Designing a minibinder against an Imm33-like protein

The target, an Imm33-like domain-containing protein from Paraburkholderia: MKNKSDTLEDLQKETCRKYDLSAIAPEGTVAVALDTIGKFPIYGERVALKDGEEVSWFFHCKSFFSKVDSYKSVQTEQLKDILPAASKFLGLPHGSGFVLDAEGNEQVWAIQNGAMGVRVQSHI

The starting binder, 63 residues long: PSAEERFEALMEEARELLRRQGLTELEVEAYLFYFNSLRRKYPDPEEAERKLREQVERLRRAQ

Predicted complex (target, then binder):
Amino acid sequence: MKNKSDTLEDLQKETCRKYDLSAIAPEGTVAVALDTIGKFPIYGERVALKDGEEVSWFFHCKSFFSKVDSYKSVQTEQLKDILPAASKFLGLPHGSGFVLDAEGNEQVWAIQNGAMGVRVQSHI
Amino acid sequence: PSAEERFEALMEEARELLRRQGLTELEVEAYLFYFNSLRRKYPDPEEAERKLREQVERLRRAQ
């Protein structure tokens, strides 16, 4: 029987496999718009790291195309406590992201050949 | 209109173009959240607008 950390890593790998994406372990710190926690939809984006940058993940929780400017650094291991529904996506590669709605529907997207595209789940 | 107002107008055009492709509402939202993130990536509103216009031009060509 696998321990809890193996289970989360396995879920992250399975989530990536589901969208035909390679899993990449998250950094130790993520950015979260903490004042939006509790709202929907949940949006996460993993951006490419530039030299010296340590944070690739940006999460916020609200609809609309408004500016989001209140990001705070959060330890990645704490994400399961503050935004548990996002934890399974932590393995998504740089240049990808997701949206979750209040009904539990999810949509993953990724940059491919310089263009953003939504990803379809692999049926098998 | 301000750069922010022009950005919002481009976002609405992108929504219509994506819907014309037959995407679901959640698929459309995924694109729009990504496009909106350009404001964080390019804090200068004029540059953010230019980057979004590039994306919308790609959508127009796909029509």

The binder lays its second helix across the target's strands and a neighbouring loop. Its Leu26, Phe33 and Tyr34 meet target Val99, Tyr43 and Trp109 respectively, while its Arg40 and Lys41 pair with target Glu45. All structures and binding effects here are computed, with none measured. Each mutant is made from, and compared with, the best binder so far, called the working design.

Q: What does p.Tyr34Trp do in helix 2?

A: It comes out behind in the prediction. The larger ring touches target Trp109, Ile111 and Met116 just as tyrosine does, so the contacts do not explain the setback.

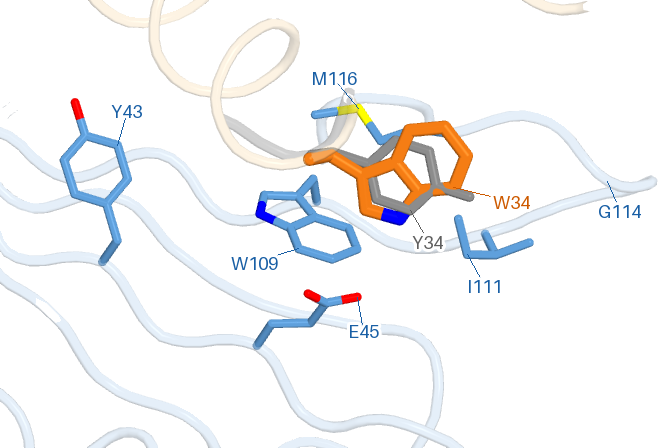
Binder p.Tyr34Trp, with the old side chain gray, the new one orange and target residues, including Trp109, Ile111 and Met116, blue. Only one of the repeated predictions is pictured each time, with dashes for its possible hydrogen bonds; a bond that most other predictions lack is treated as absent in the text.

Q: How does p.Arg39Tyr, further along that helix, fare?

A: It is predicted to be tolerated, without gain, and is not kept. Binder positions 39 and 36 lose hydrogen bonds to the backbone of target Phe65 and Ser66 respectively, suggesting that these bonds are dispensable.

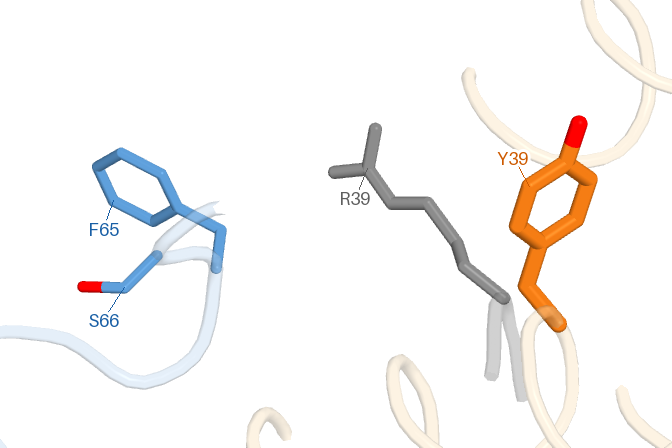
Binder p.Arg39Tyr beside target Phe65 and Ser66.

Q: What about p.Met11Phe in helix 1 with p.Leu26Ile in helix 2?

A: This mutant is predicted to bind more weakly. Binder Phe11 still meets target Phe65, and Ile26 keeps leucine's partners while adding target Asp101. Binder Phe33 loses target Val99, but neither substitution emerges as the cause.

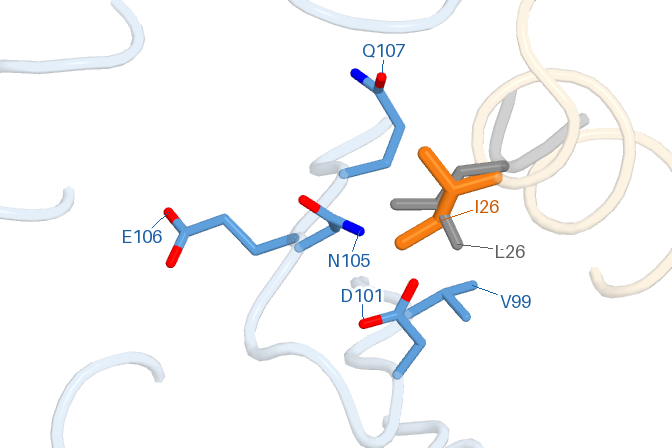
Binder p.Leu26Ile among target Val99, Asp101 and Gln107.

Q: What follows from p.Met11Glu, p.Ser37Leu and p.Arg39His together?

A: The modelled interface deteriorates sharply. Binder Glu11 puts a charge against target Phe65, Leu37 trades a hydrogen bond to target Glu45 for packing on Glu45 and Trp109, and His39 lets go of the target loop. Placing charged groups against nonpolar ones may be costly, though the individual effects cannot be separated.

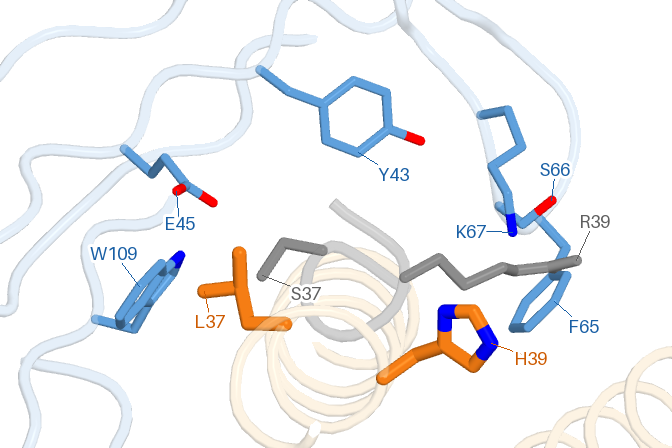
Binder p.Ser37Leu and p.Arg39His with target Glu45, Phe65 and Trp109.

Q: What happens with p.Leu26Lys and p.Phe33Val?

A: The pair comes out far behind in the prediction, with no reliable placement on the target. Binder Leu26 previously covers target Val99 and Asn105 through Gln107, while Phe33 touches target Pro41, Tyr43, His60 and Val99. Adding charge at one patch and removing a ring at the other plausibly undermines packing.

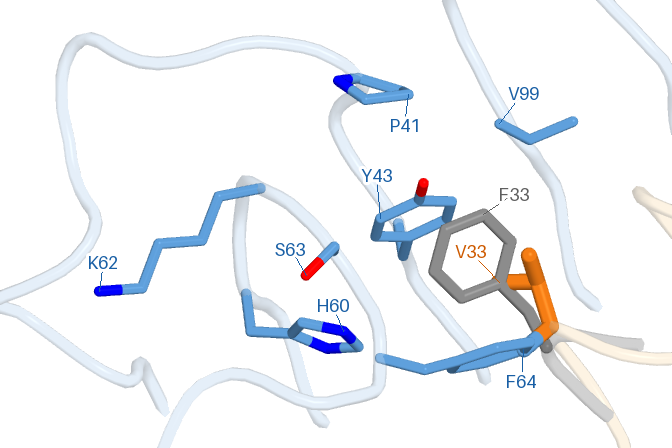
Binder p.Phe33Val near target Pro41, Tyr43, His60 and Val99.

Q: What is the effect of p.Arg40Tyr?

A: It is predicted to be damaging. Arginine forms a salt bridge with target Glu45 and lies against Phe58 and Tyr71, whereas tyrosine reaches only target Lys67. A neutral ring seems a poor substitute for a long, positive side chain here.

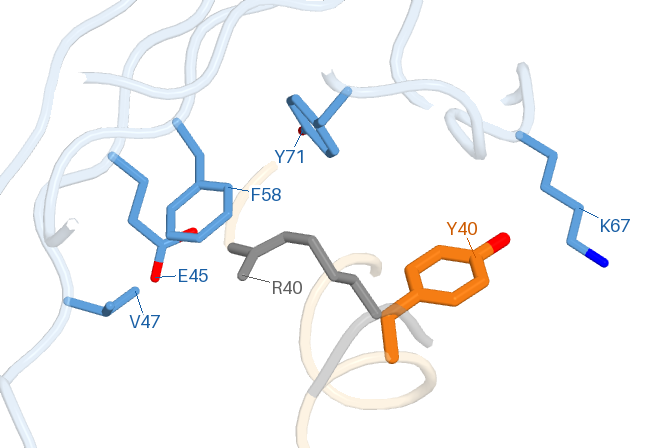
Binder p.Arg40Tyr with target Glu45, Phe58, Lys67 and Tyr71.

Q: How does the charge reversal p.Glu27Arg turn out?

A: The mutant is predicted to bind much more weakly, and its position becomes uncertain. The original glutamate rests on target Gln107 and Val118 without a salt bridge, so its contacts leave the size of the loss unexplained.

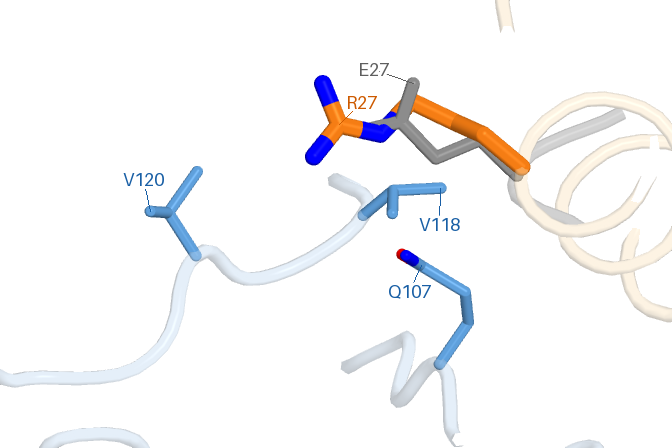
Binder p.Glu27Arg near target Gln107, Val118 and Val120.

Q: What if p.Glu29Gly accompanies p.Tyr34Trp?

A: The pair comes out ahead in the prediction and becomes the working design. Binder Trp34 retains target Trp109, Ile111 and Met116, while position 29 only grazes the target before and after. Binder Leu26 gains target Asp101, and Phe33 now sits on target Tyr43, Gly44, Glu45 and His60. Since Trp34 alone falls behind, Gly29 makes the difference in this pairing, perhaps by letting the helix settle differently.

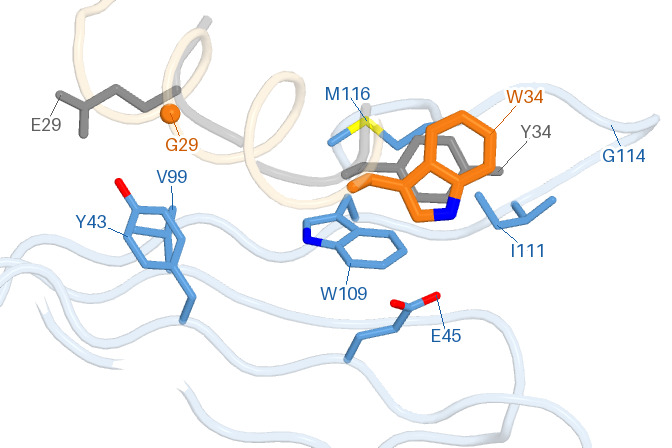
Binder p.Glu29Gly and p.Tyr34Trp with target Tyr43, Val99, Trp109 and Met116.

Q: On this background, how do p.Leu26Lys and p.Phe33Leu perform?

A: They are predicted to be severely damaging, and no dependable complex emerges. Leucine preserves hydrophobicity at binder position 33 but removes the ring facing target Tyr43 and His60. Both mutants containing Lys26 also replace Phe33, so either substitution could be responsible.

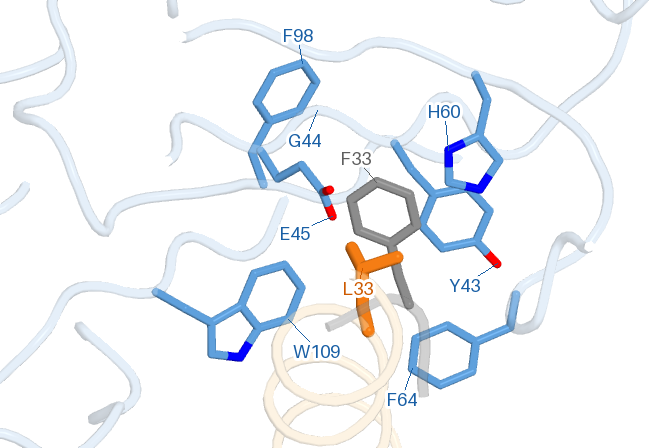
Binder p.Phe33Leu beside target Tyr43, Gly44, Glu45 and His60.

Q: What comes of p.Phe33Met with the reversion p.Trp34Tyr?

A: The modelled interface deteriorates greatly. Both positions keep their partners, and binder Met33 even adds target Trp109, but binder Lys41 loses its salt bridge to target Glu45 and binder Gln55 its hydrogen bond to target Gly114. The bulkier aromatic pair may position the binder better for these polar contacts.

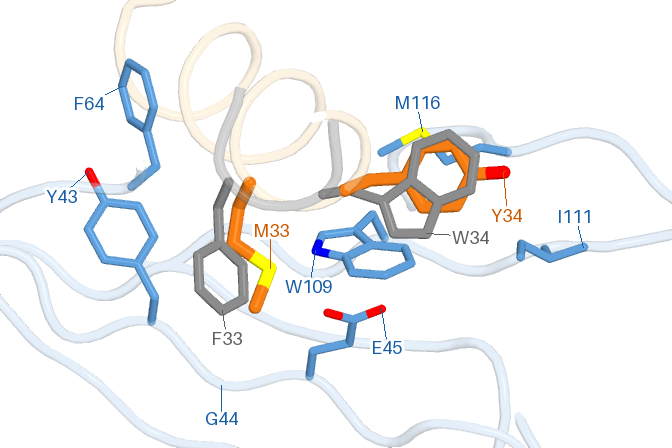
Binder p.Phe33Met and p.Trp34Tyr with target Tyr43, Glu45, Trp109 and Met116.

Q: What does p.Leu38Phe do in helix 2?

A: It is predicted to be advantageous and is carried forward. Neither side chain has lasting contact with the target, so the effect is probably indirect, through the binder's own packing. Binder Ala30 gains target Trp109 and binder Trp34 gains target Ala115, although binder Ser37 loses its hydrogen bond to target Glu45.

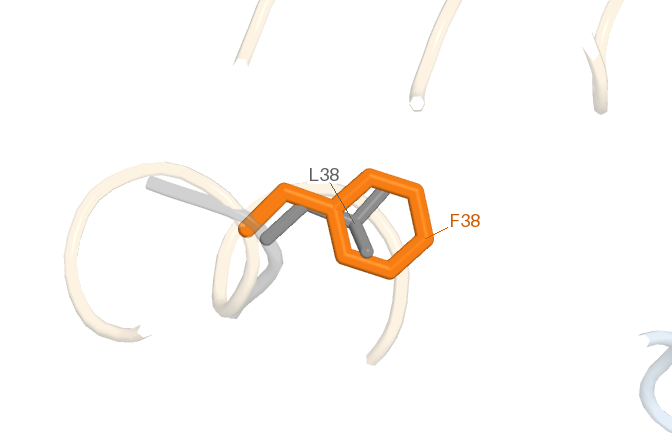
Binder p.Leu38Phe, with no target residue near enough to draw.

Q: How do p.Ala30Glu and p.Tyr31Asn fare together?

A: They come out far behind in the prediction, leaving the binding arrangement unresolved. Binder Ala30 previously fits against target Trp109, where glutamate may be too large or too polar. Asparagine also replaces a tyrosine that lies on target Met116 and hydrogen-bonds to its backbone. Either change could matter.

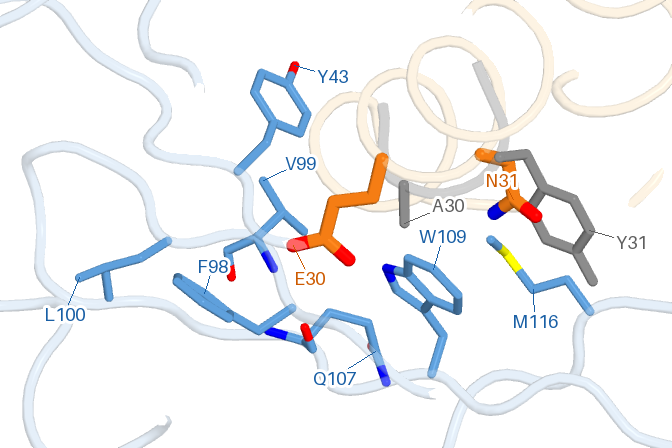
Binder p.Ala30Glu and p.Tyr31Asn, overlaid on the earlier design's pose, near target Val99, Trp109 and Met116.

Q: And p.Lys41Leu alone?

A: This mutant is predicted to bind far more weakly. Leucine touches target Val47 but gives up the salt bridge to target Glu45. New hydrogen bonds elsewhere do not compensate, which points to the charge pair as important.

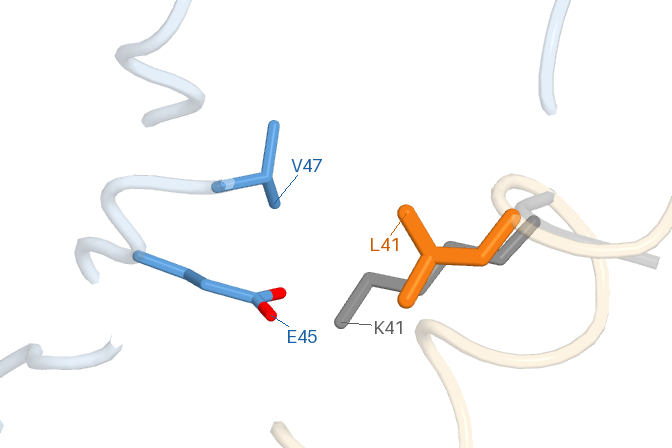
Binder p.Lys41Leu beside target Glu45 and Val47.

Q: What happens when the loop substitutions p.Leu23Lys and p.Thr24Ser join p.Tyr31His?

A: The modelled interface improves, and all three enter the working design. Binder Lys23 has no stable target partner, Ser24 brushes target Gln107, and His31 stays on target Met116 without tyrosine's hydrogen bond. Binder Glu27 exchanges packing on target Gln107 for a hydrogen bond from its own backbone, while Ala30 moves from target Trp109 to Val99. The helix may sit better, but no single substitution can be credited.

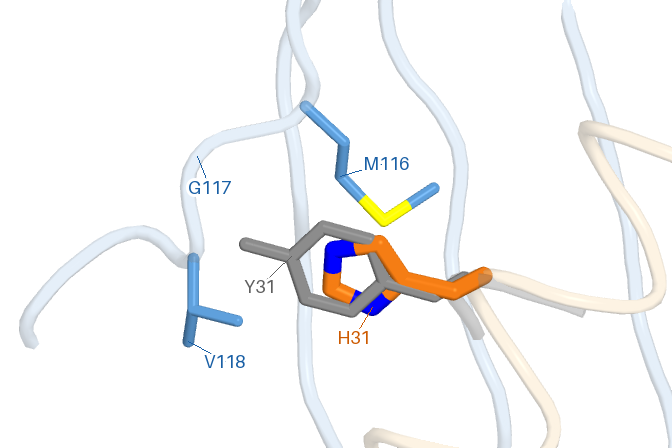
Binder p.Tyr31His with target Met116, Gly117 and Val118.

Q: What is the result of p.His31Leu plus p.Lys41Met?

A: The combination is predicted to be highly damaging, and the binder cannot be placed with confidence. Methionine cannot form a salt bridge with target Glu45, echoing the Leu41 mutant. Losing the ring against target Met116 may also contribute.

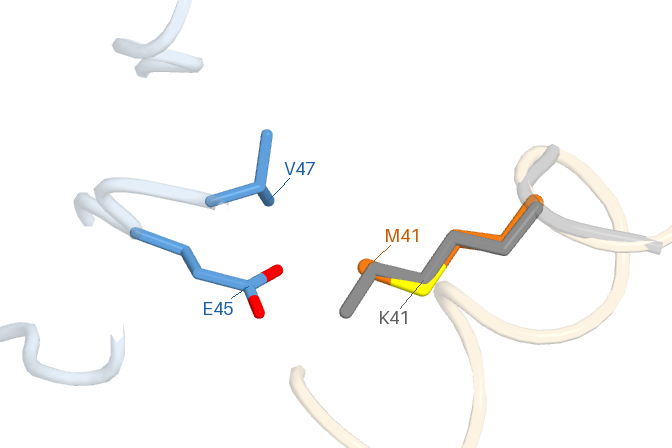
Binder p.Lys41Met, overlaid on the earlier design's pose, near target Glu45 and Val47.

Q: How about p.His31Trp with p.Arg40Trp?

A: This mutant comes out far behind in the prediction. Binder Trp31 keeps target Met116, and Trp40 covers target Val47, Phe58 and Tyr71 but forfeits the salt bridge to Glu45. As with Tyr40, the missing charge is a likely cause, though Trp31 may share responsibility.

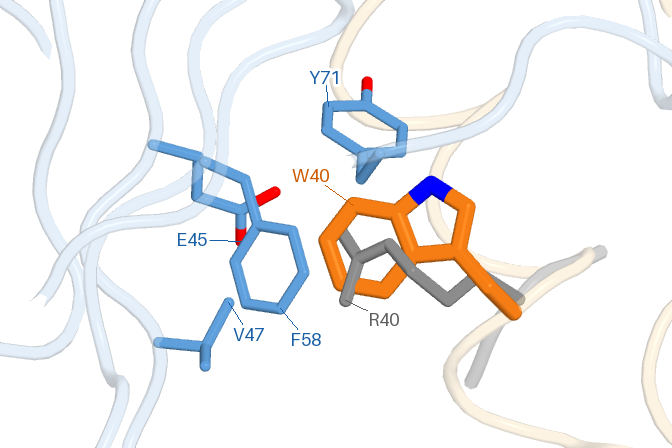
Binder p.Arg40Trp among target Glu45, Val47, Phe58 and Tyr71.

The best design overall carries p.Leu23Lys, p.Thr24Ser, p.Glu29Gly, p.Tyr31His, p.Tyr34Trp and p.Leu38Phe. It comes out far ahead of the start in the prediction, with a confidently modelled interface.

Its sequence: PSAEERFEALMEEARELLRRQGKSELEVGAHLFWFNSFRRKYPDPEEAERKLREQVERLRRAQ

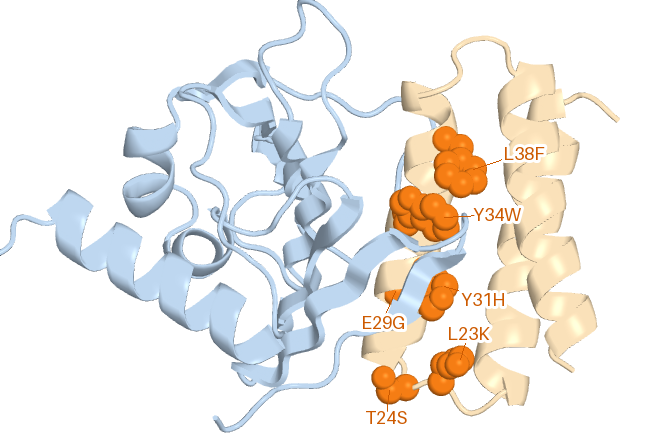
The final complex, with the target pale blue, the binder pale orange and side chains that differ from the start as orange spheres.

For this target, the predictions favor a helix that combines hydrophobic packing with positive charge beside target Glu45. Binder Arg40 and Lys41 supply that charge, and every neutral replacement tried is in a mutant that falls behind. For packing, they favor binder Leu26 against target Val99, a small Ala30, Phe33 against target Tyr43 and His60, and a modest ring at position 31 against target Met116, although these preferences rest on combined substitutions. Binder Trp34 suits the target's Trp109 patch when Gly29 accompanies it, and Phe38 appears to help indirectly. The predictions argue against arginine at binder position 27, more tentatively against charges at 26 and 30, and against trading either salt bridge for extra nonpolar contact.